An antibody Fv against a GyrI-like protein

The target is a GyrI-like small molecule binding domain-containing protein from Bacillota, or possibly one domain of it.

Target sequence: MKLEWKKQERVLYLPKNKPEIVSVPKLKFFMLDGKGNPNDQEFSDAIGVLYSLAYAVKMLPKKGLMPEGYFDYTVYPLEGVWDLAKEAQVREILDKNSLIYTIMIREPDFVTEELAEEVIKSLKIKKPHALLDNVKFDSLEEGLCLQMLHIGSYDDEPKTFSVMKDYCTQNNLKRTTKIHRRYIFLMLEKLSLIN

Starting antibody Fv, with each chain numbered sequentially: VH: EVQLQQSGPELVKPGASVKISCKASGYTFTNHYMNWMKQSPEKSLEWIGEINPDSGDTTDNQKFKAKATLTVDKSSSTAYMQLKSLTSEDSAVYYCARSGFMYWGQGTSVTVSS VL: DIVLTQSPASLAVSLGQRATISCRASESVIAYTYDFLQWYQQKPGQPPKVLIYAADDLASGVPARFSGSGSGTDFSLNIHPVEEDDIAMYFCQQDKDDPLTFGGGTKLEIK

A model of the two together, with the target as the first chain:
Amino acid sequence: MKLEWKKQERVLYLPKNKPEIVSVPKLKFFMLDGKGNPNDQEFSDAIGVLYSLAYAVKMLPKKGLMPEGYFDYTVYPLEGVWDLAKEAQVREILDKNSLIYTIMIREPDFVTEELAEEVIKSLKIKKPHALLDNVKFDSLEEGLCLQMLHIGSYDDEPKTFSVMKDYCTQNNLKRTTKIHRRYIFLMLEKLSLIN
Amino acid sequence: EVQLQQSGPELVKPGASVKISCKASGYTFTNHYMNWMKQSPEKSLEWIGEINPDSGDTTDNQKFKAKATLTVDKSSSTAYMQLKSLTSEDSAVYYCARSGFMYWGQGTSVTVSS
Amino acid sequence: DIVLTQSPASLAVSLGQRATISCRASESVIAYTYDFLQWYQQKPGQPPKVLIYAADDLASGVPARFSGSGSGTDFSLNIHPVEEDDIAMYFCQQDKDDPLTFGGGTKLEIK
């Protein structure tokens, strides 16, 4: 079995430019927490660390290591969970320098905690980076979400969120938090819901 | 032990078709994409495409889309490549290779002559 | 398509010396700090064998006298010391973008 998320998980990853409801199952991720402006070098470094880990898993067979249950897959897209710092949230002002985020890359189900720890350890030796000490491997189950394609710059996100908010109101849906999930290179926004 | 065994050499006439096989053993056939490459003496290796042996879905090099058709038979763990409307420019050695390119077939020589 | 240009096309090196083969990509093959560039060895009558992946990572079972370097668009394969068993064709290959593409090859001979 080979998993190609673009073909086999289209509901999760191919957004429409209209709001749509999806159910997001429990998934495994390499994660990095951060604070500050996504335009800063620290954010770019964190992306690089996460992709280095993702490709280290993908390339295990080239090292002669075949994990139990291994199958070929396409490396998953970069995701992020975003929140403003507590002080900025009181004012309800979007301030990029106050953003609190977790960025993450999904891993296939054959990746165990033990394998993830081995991959992190190996990468620290081969391509050391301070952020590798902060990497977590964990699961996240979002469940019911509203998703939509965002068109435009990140500064235009309030327009997309306005459309999504109106959809929730019209359909008697409630957002669970002010935190939102972004598929950074797919331009996809997801909001967790309560029904 | 992972092995990819290709079918033997083909000597064919222009306009004909040929179907090359690549039999896999030593691993779970449906867990790894199969790739096909062309190598002629005057050109580098060229990637023809890959096939997902579980679904049958392919990703093709547009250059070869009209020339080559990739298929699989799960029950025999065998990948196939059919080349059609053969010309002298199709004379080459053709390889199958498992994704990651650690394991290659031995190659199949196709010679197109009048 | 990403074009990979190798140089030289042919290289003759004395036993025990250093061979250096270069590969230049027409556009960057780096994404998120990862270089999608491999090096292959092909001996006469044999399929290619991967030597280096990700620009500088040695494949399983490959001797340490092979090494890779470079990033983005400019890459090198280094063989030191050169042994008689190294007489072969060498190819670079990228898998950043479809279609996957190969360099034109470099023939290594012993002087």

All structures and outcomes here are computed rather than measured, with each effect derived by comparing predicted interfaces.

The first trial is light-chain Y53F, which removes the hydroxyl from a framework tyrosine just before CDR-L2. The starting design cannot be placed on the target with confidence, so Tyr53 has no known contacts. The variant comes out far ahead in the prediction and becomes the running best. It has a defined position on the target, with light-chain Phe53 resting against the target's Met59, Lys62 and Lys63. Lysine carries its charge at the end of a long hydrocarbon stem, so methionine and neighboring lysines can form a largely nonpolar surface. A plain phenyl ring probably suits that surface better than one with a hydroxyl that needs water or a hydrogen-bonding partner.

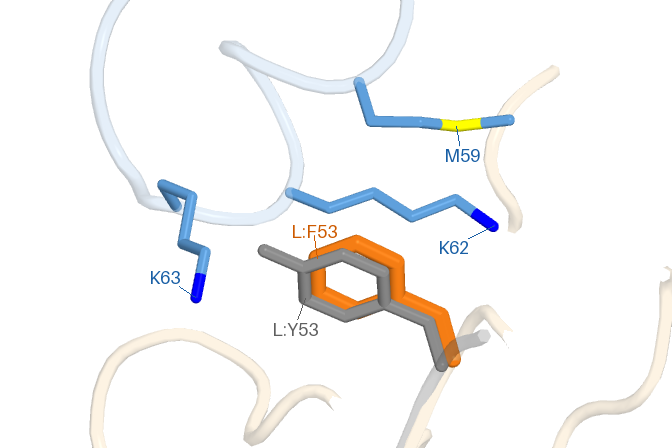
Light-chain Y53F beside the target's Met59, Lys62 and Lys63, with the old side chain in gray, the new one in orange and target residues in blue. The close-ups each come from a single predicted structure, whose polar contacts are dashed; only those that persist from model to model count as bonds in the text.

Light-chain D57E lengthens an acidic side chain in CDR-L2 by one methylene group. In the running best, Asp57 forms a salt bridge with the target's Lys126. Predicted affinity is essentially unchanged, and the aspartate stays. Glu57 pairs with the target's Lys63 instead, while still lying against Lys126, and heavy-chain Tyr33 picks up a contact with the target's Glu4. With a choice of flexible lysines nearby, the longer acid seems simply to exchange one ion pair for another.

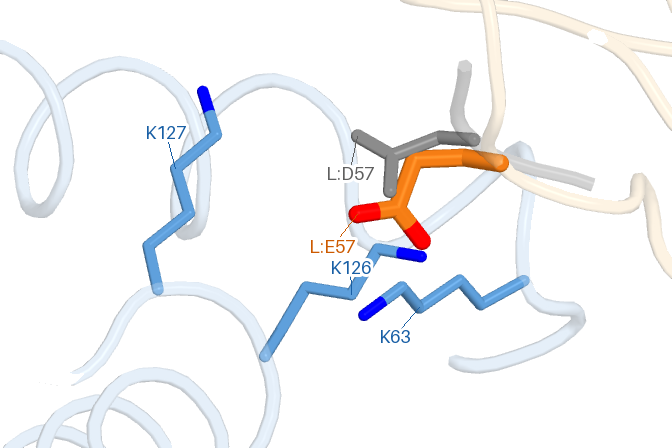
Light-chain D57E with the target's Lys63, Lys126 and Lys127.

At the same position, light-chain D57N replaces the carboxylate that pairs with the target's Lys126 by a neutral amide of nearly the same shape. Predicted affinity falls sharply, and the mutation is discarded. Asn57 only grazes the target's Lys63 and Lys126, and the salt bridge is gone. Since glutamate serves here and asparagine does not, negative charge appears to matter much more than exact length.

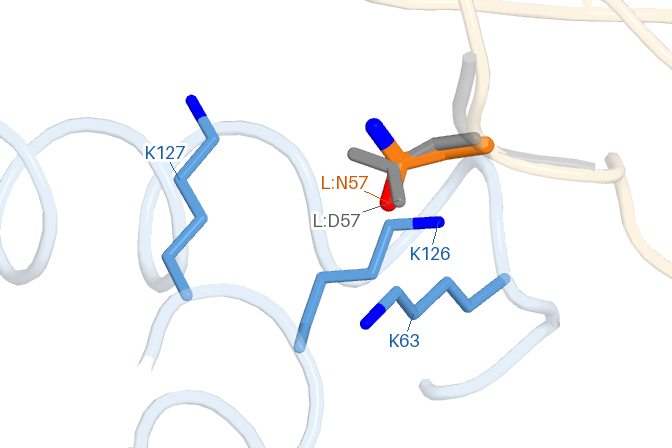
Light-chain D57N with the target's Lys63, Lys126 and Lys127.

Heavy-chain N52Y puts a large aromatic residue into CDR-H2, where Asn52 makes only glancing contact with the target's Lys2 and Gln8. The variant is level with the running best in the prediction and is not kept. Tyr52 merely brushes Gln8. The position probably lies at the rim of the interface, where the added ring finds little to cover.

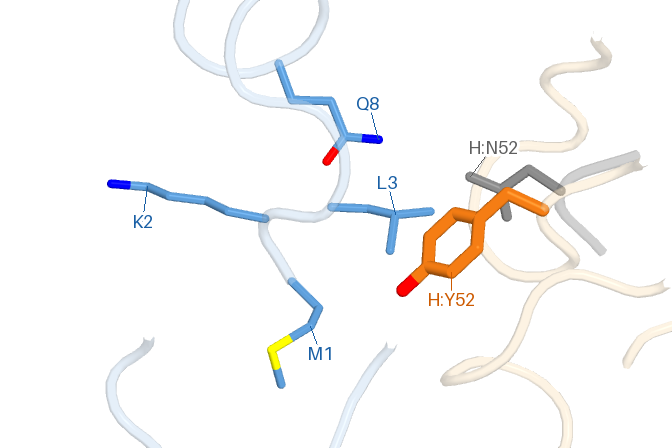
Heavy-chain N52Y with the target's Met1, Lys2, Leu3 and Gln8.

The next trial combines heavy-chain M102A with light-chain Y34F. Met102, in CDR-H3, lies against the target's Lys62, and Tyr34, in CDR-L1, lies against its Tyr55 and Met59. Together the mutations are expected to reduce affinity, and neither is carried forward. Ala102 has no consistent contact with the target. Phe34 keeps the tyrosine's partners and also reaches the target's Ser52 and Lys127, while heavy-chain Asp57 gains a contact with the target's Lys7 and light-chain Phe36 with Met59. Lost packing against Lys62 is a plausible cause, although the two mutations cannot be judged separately. New contacts evidently do not guarantee a better prediction.

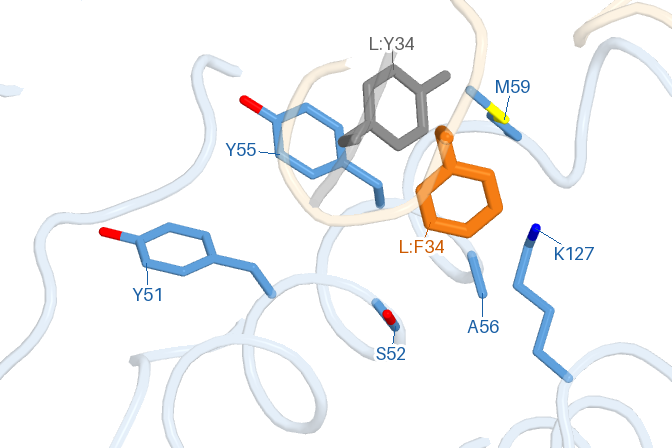
Light-chain Y34F with the target's Tyr51, Ser52, Tyr55, Ala56, Met59 and Lys127.

Light-chain F53E places an acid where the phenyl ring meets the target's Met59, Lys62 and Lys63. This design comes out far behind in the prediction, so Phe53 remains. The antibody can no longer be positioned reliably, and no contacts can be assigned to Glu53. Although lysines might seem to invite a negative charge, the likely need here is to cover their stems and the methionine. Glutamate offers little nonpolar surface and is costly to remove from water.

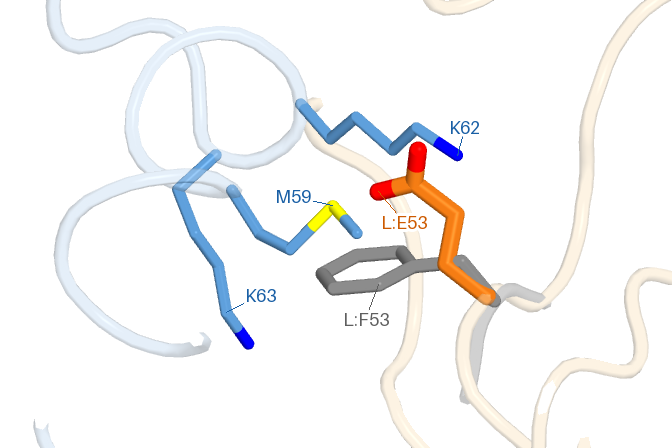
Light-chain F53E, with the variant laid onto the earlier design's pose, beside the target's Met59, Lys62 and Lys63.

Heavy-chain S99N is then paired with light-chain F53Y. Ser99, in CDR-H3, has only marginal contact with the target's Asp72, and the light-chain mutation returns a hydroxyl to the ring lying on Met59, Lys62 and Lys63. Predicted affinity decreases, and the running best stands. Asn99 packs against Asp72 and hydrogen-bonds to it, while Tyr53 keeps the lysines but loses Met59. The first trial, which isolates phenylalanine against tyrosine, makes the restored hydroxyl the likelier cause. What Asn99 would do alone is unknown.

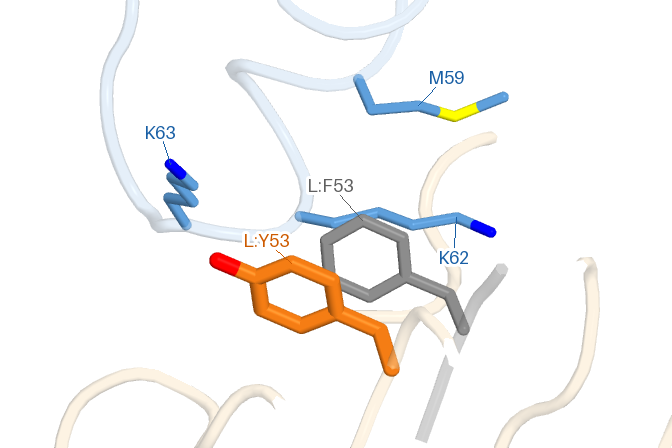
Light-chain F53Y with the target's Met59, Lys62 and Lys63.

Heavy-chain M102Y exchanges the flexible side chain resting on the target's Lys62 for a rigid aromatic one. A large drop in predicted affinity follows, and the methionine is retained. The model finds no dependable arrangement of the complex, so contacts cannot explain the result. Methionine may fit a confined space that cannot take a ring, or it may help to shape the short CDR-H3 loop.

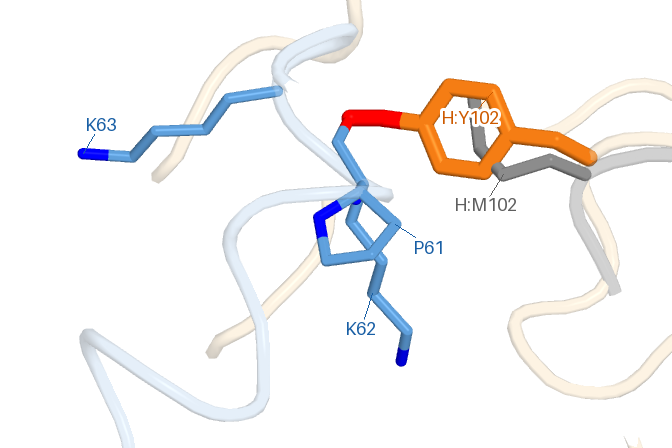
Heavy-chain M102Y with the target's Pro61, Lys62 and Lys63.

In CDR-H1, heavy-chain H32V substitutes a small branched side chain for a histidine that lies against the target's Tyr70 and Asp72, both in a loop. The mutation is expected to reduce affinity greatly and is dropped. With Val32, the position of the antibody becomes uncertain. Valine is shorter than histidine and has no flat face, so it may be unable to fill the space beside this loop.

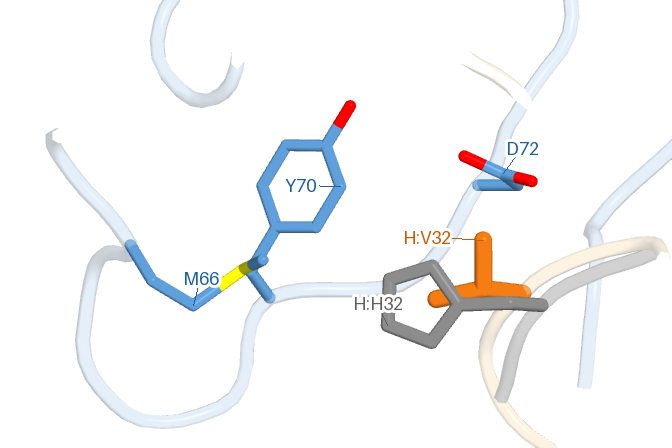
Heavy-chain H32V with the target's Met66, Tyr70 and Asp72.

Light-chain Y34R puts a long, positively charged side chain in place of the ring that covers the target's Tyr55 and Met59. The variant comes out behind in the prediction, and Tyr34 stays. Arg34 still touches Tyr55 but not Met59. Heavy-chain Tyr33 and Asn52 gain contacts with the target's Glu4 and Lys2, respectively, without making up the difference. Arginine probably covers this nonpolar stretch of helix less well, and it brings positive charge toward a region already rich in lysine.

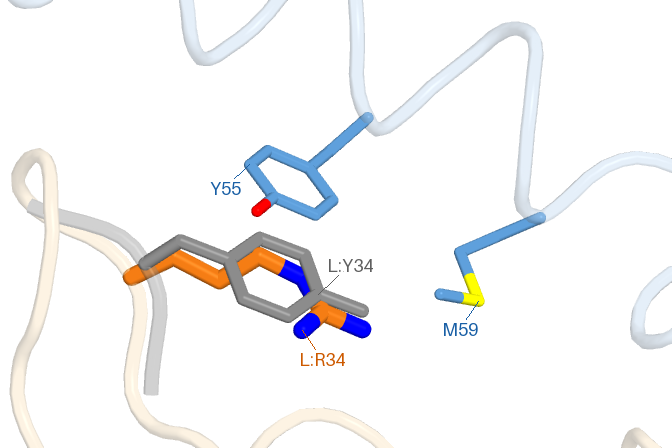
Light-chain Y34R with the target's Tyr55 and Met59.

Heavy-chain T30S removes a methyl group from a CDR-H1 residue that only skims the target's Met1 and Lys2. Predicted affinity holds steady, and the running best keeps its threonine. Ser30 retains a faint contact with Lys2. The methyl group appears to contribute little at this edge of the site.

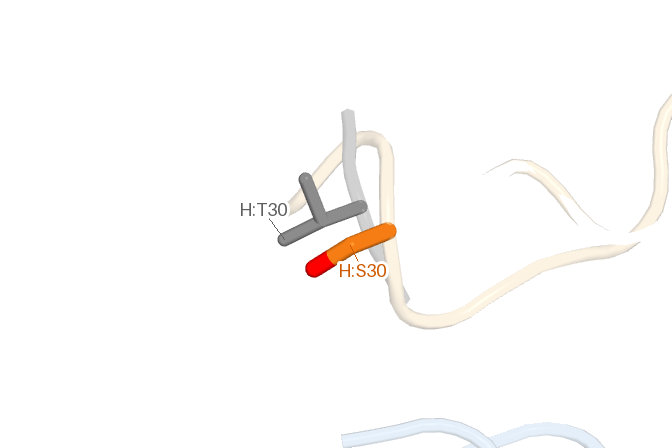
Heavy-chain T30S, with no target residue close enough to be drawn.

Heavy-chain H32N returns to the histidine beside the target's Tyr70 and Asp72, this time with an amide that can mimic some of its hydrogen bonding. Predicted affinity falls steeply, and the mutation is not adopted. Again there is no reliable model of the complex. A small polar residue does no better than a small nonpolar one, which suggests that the size or flatness of the ring is what counts.

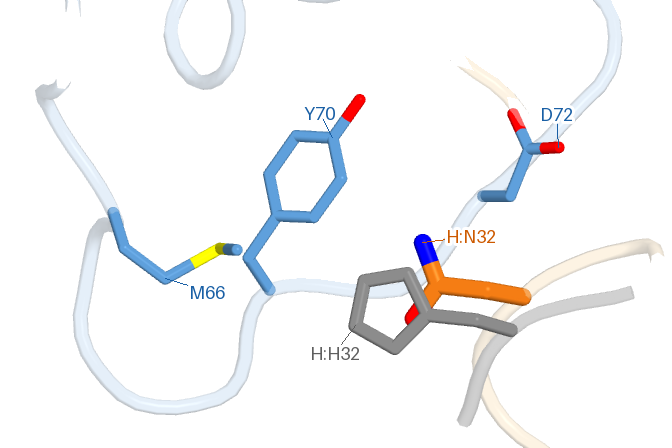
Heavy-chain H32N with the target's Met66, Tyr70 and Asp72.

Heavy-chain H32F is tried together with light-chain T33Y. The histidine packs against the target's Tyr70 and Asp72, whereas Thr33, in CDR-L1, scarcely reaches its Gly48 and Ser52. The pair is expected to enhance affinity, and both mutations enter the running best. Heavy-chain Phe32 lies against the target's Met66 and Tyr70. Light-chain Tyr33 stretches along a target helix, covering Ile47, Gly48 and Tyr51 and hydrogen-bonding to Ser44. The backbone of light-chain Leu58 also gains a hydrogen bond to the target's Lys63.

Both mutations make chemical sense. Phenylalanine preserves the ring that valine and asparagine lack, and a glycine in a helix leaves a shallow hollow that a tyrosine can occupy. Neither is tested alone, however, so the gain belongs to the pair.

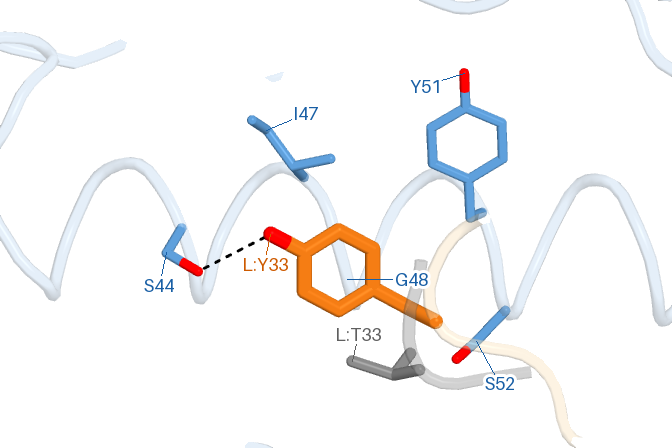
Light-chain T33Y with the target's Ser44, Ile47, Gly48, Tyr51 and Ser52.

Light-chain Y32L changes the neighboring CDR-L1 residue, whose ring rests on the target's Tyr51, to an aliphatic side chain. The prediction shows no appreciable difference, and the running best is unchanged. Leu32 touches both Tyr51 and the target's Phe185. One nonpolar contact seems about as useful as another here, with no special need for a ring.

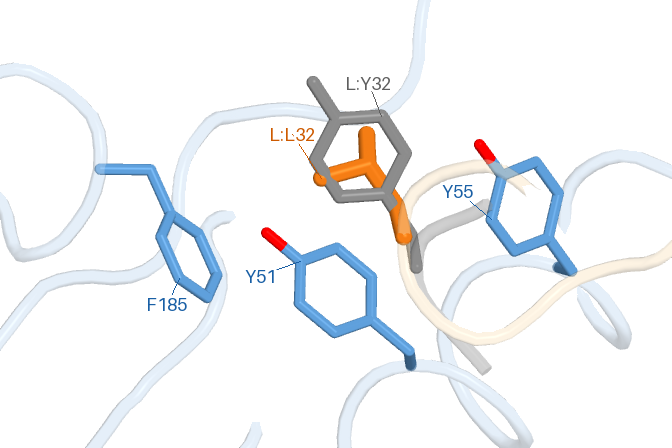
Light-chain Y32L with the target's Tyr51, Tyr55 and Phe185.

Light-chain Y32D replaces that same tyrosine, which lies on the target's Tyr51, with a short acid. Predicted affinity increases, and this variant becomes the running best. Asp32 remains against Tyr51, adds contact with the target's Tyr55 and forms a hydrogen bond to it. A tyrosine hydroxyl is a good donor to a carboxylate, and this directed interaction probably supplies what neither tyrosine nor leucine provides at the position. An aromatic patch on a target can thus offer polar partners at its edge.

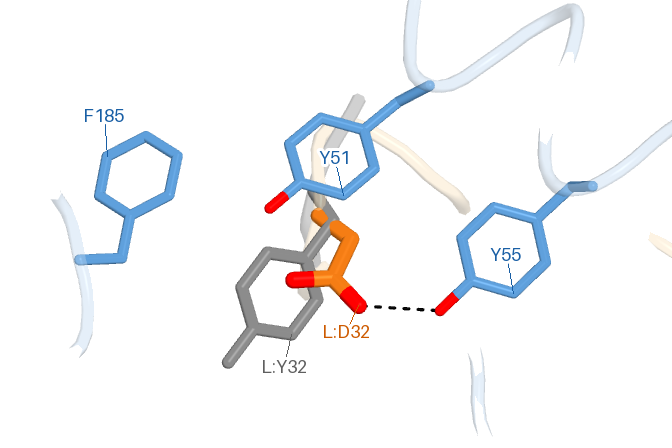
Light-chain Y32D with the target's Tyr51, Tyr55 and Phe185.

Heavy-chain T30V is combined with light-chain D32Y. In the current running best, Thr30 makes a backbone-to-backbone hydrogen bond with the target's Met1, and Asp32 has its contacts with Tyr51 and Tyr55. The combination comes out behind in the prediction and is set aside. Val30 keeps the backbone bond, whereas Tyr32 packs against the target's Tyr51 and Phe185 and gives up the hydrogen bond to Tyr55. Because the preceding trial isolates aspartate against tyrosine, the reversal is the probable cause, though an effect of the valine cannot be excluded.

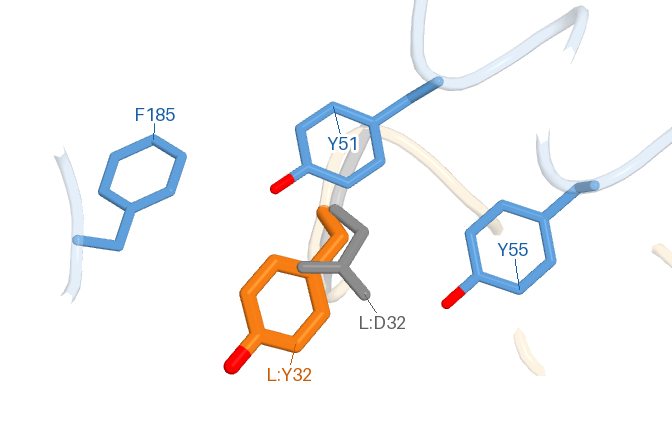
Light-chain D32Y with the target's Tyr51, Tyr55 and Phe185.

Heavy-chain T30R places a long basic side chain on the residue whose backbone bonds to the target's Met1. Predicted affinity stays about the same, and Thr30 is retained. Arg30 makes backbone hydrogen bonds with both Met1 and Lys2 of the target, while heavy-chain Asp54 loses its contact with Met1. The position appears to act through its main chain, which would explain why serine and arginine both make so little difference.

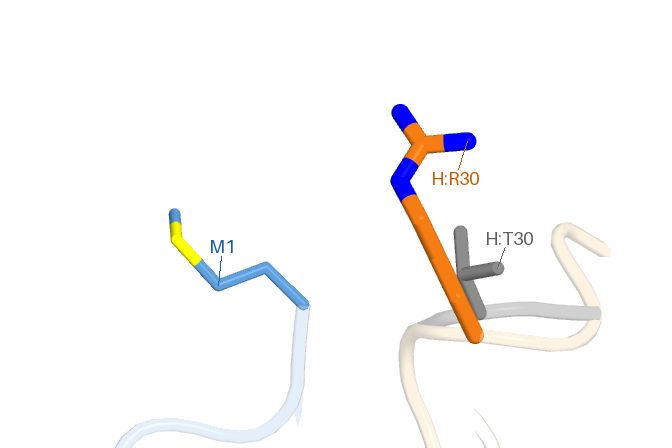
Heavy-chain T30R with the target's Met1.

The best design overall carries heavy-chain H32F and light-chain Y32D, T33Y and Y53F. It comes out far ahead of the starting design in the prediction, and its interface is modelled with confidence.

Final sequence: VH: EVQLQQSGPELVKPGASVKISCKASGYTFTNFYMNWMKQSPEKSLEWIGEINPDSGDTTDNQKFKAKATLTVDKSSSTAYMQLKSLTSEDSAVYYCARSGFMYWGQGTSVTVSS VL: DIVLTQSPASLAVSLGQRATISCRASESVIADYYDFLQWYQQKPGQPPKVLIFAADDLASGVPARFSGSGSGTDFSLNIHPVEEDDIAMYFCQQDKDDPLTFGGGTKLEIK

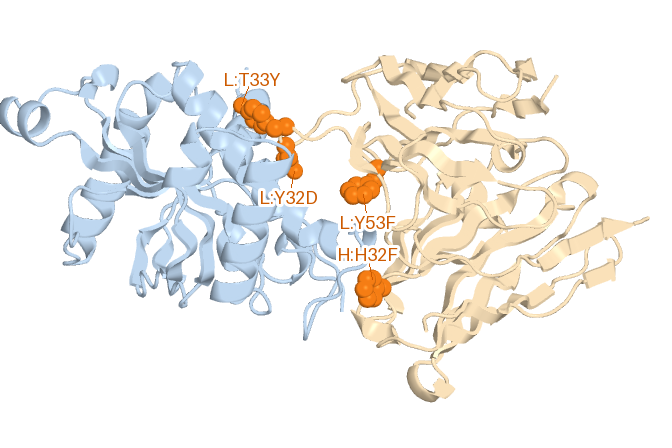
The whole final complex, with the target in pale blue, the antibody in pale orange and the side chains that differ from the start as orange spheres.

Against this target, the predictions favor a light chain that covers the helical surface with rings. Light-chain position 53 is best served by phenylalanine, lying on the target's Met59, Lys62 and Lys63. Light-chain Tyr34 covers Tyr55 and Met59, and light-chain Tyr33, adopted as one of a pair, covers Ile47, Gly48 and Tyr51 while bonding to Ser44. Acids are favored where they have specific partners: aspartate at light-chain position 32 for the target's Tyr55, and aspartate or glutamate at light-chain position 57 for Lys63 and Lys126.

On the heavy chain, the predictions favor a ring at position 32, beside the target's Met66, Tyr70 and Asp72, and methionine at position 102, against Lys62. In the final model, heavy-chain Asn31, Tyr33 and Ser99 add hydrogen bonds to the target's loops, while heavy-chain positions 30 and 52 appear tolerant and yield no gain from the substitutions tried. The changes to avoid are a hydroxyl or an acid at light-chain position 53, arginine at light-chain position 34, loss of the charge at light-chain position 57, small side chains at heavy-chain position 32 and tyrosine at heavy-chain position 102.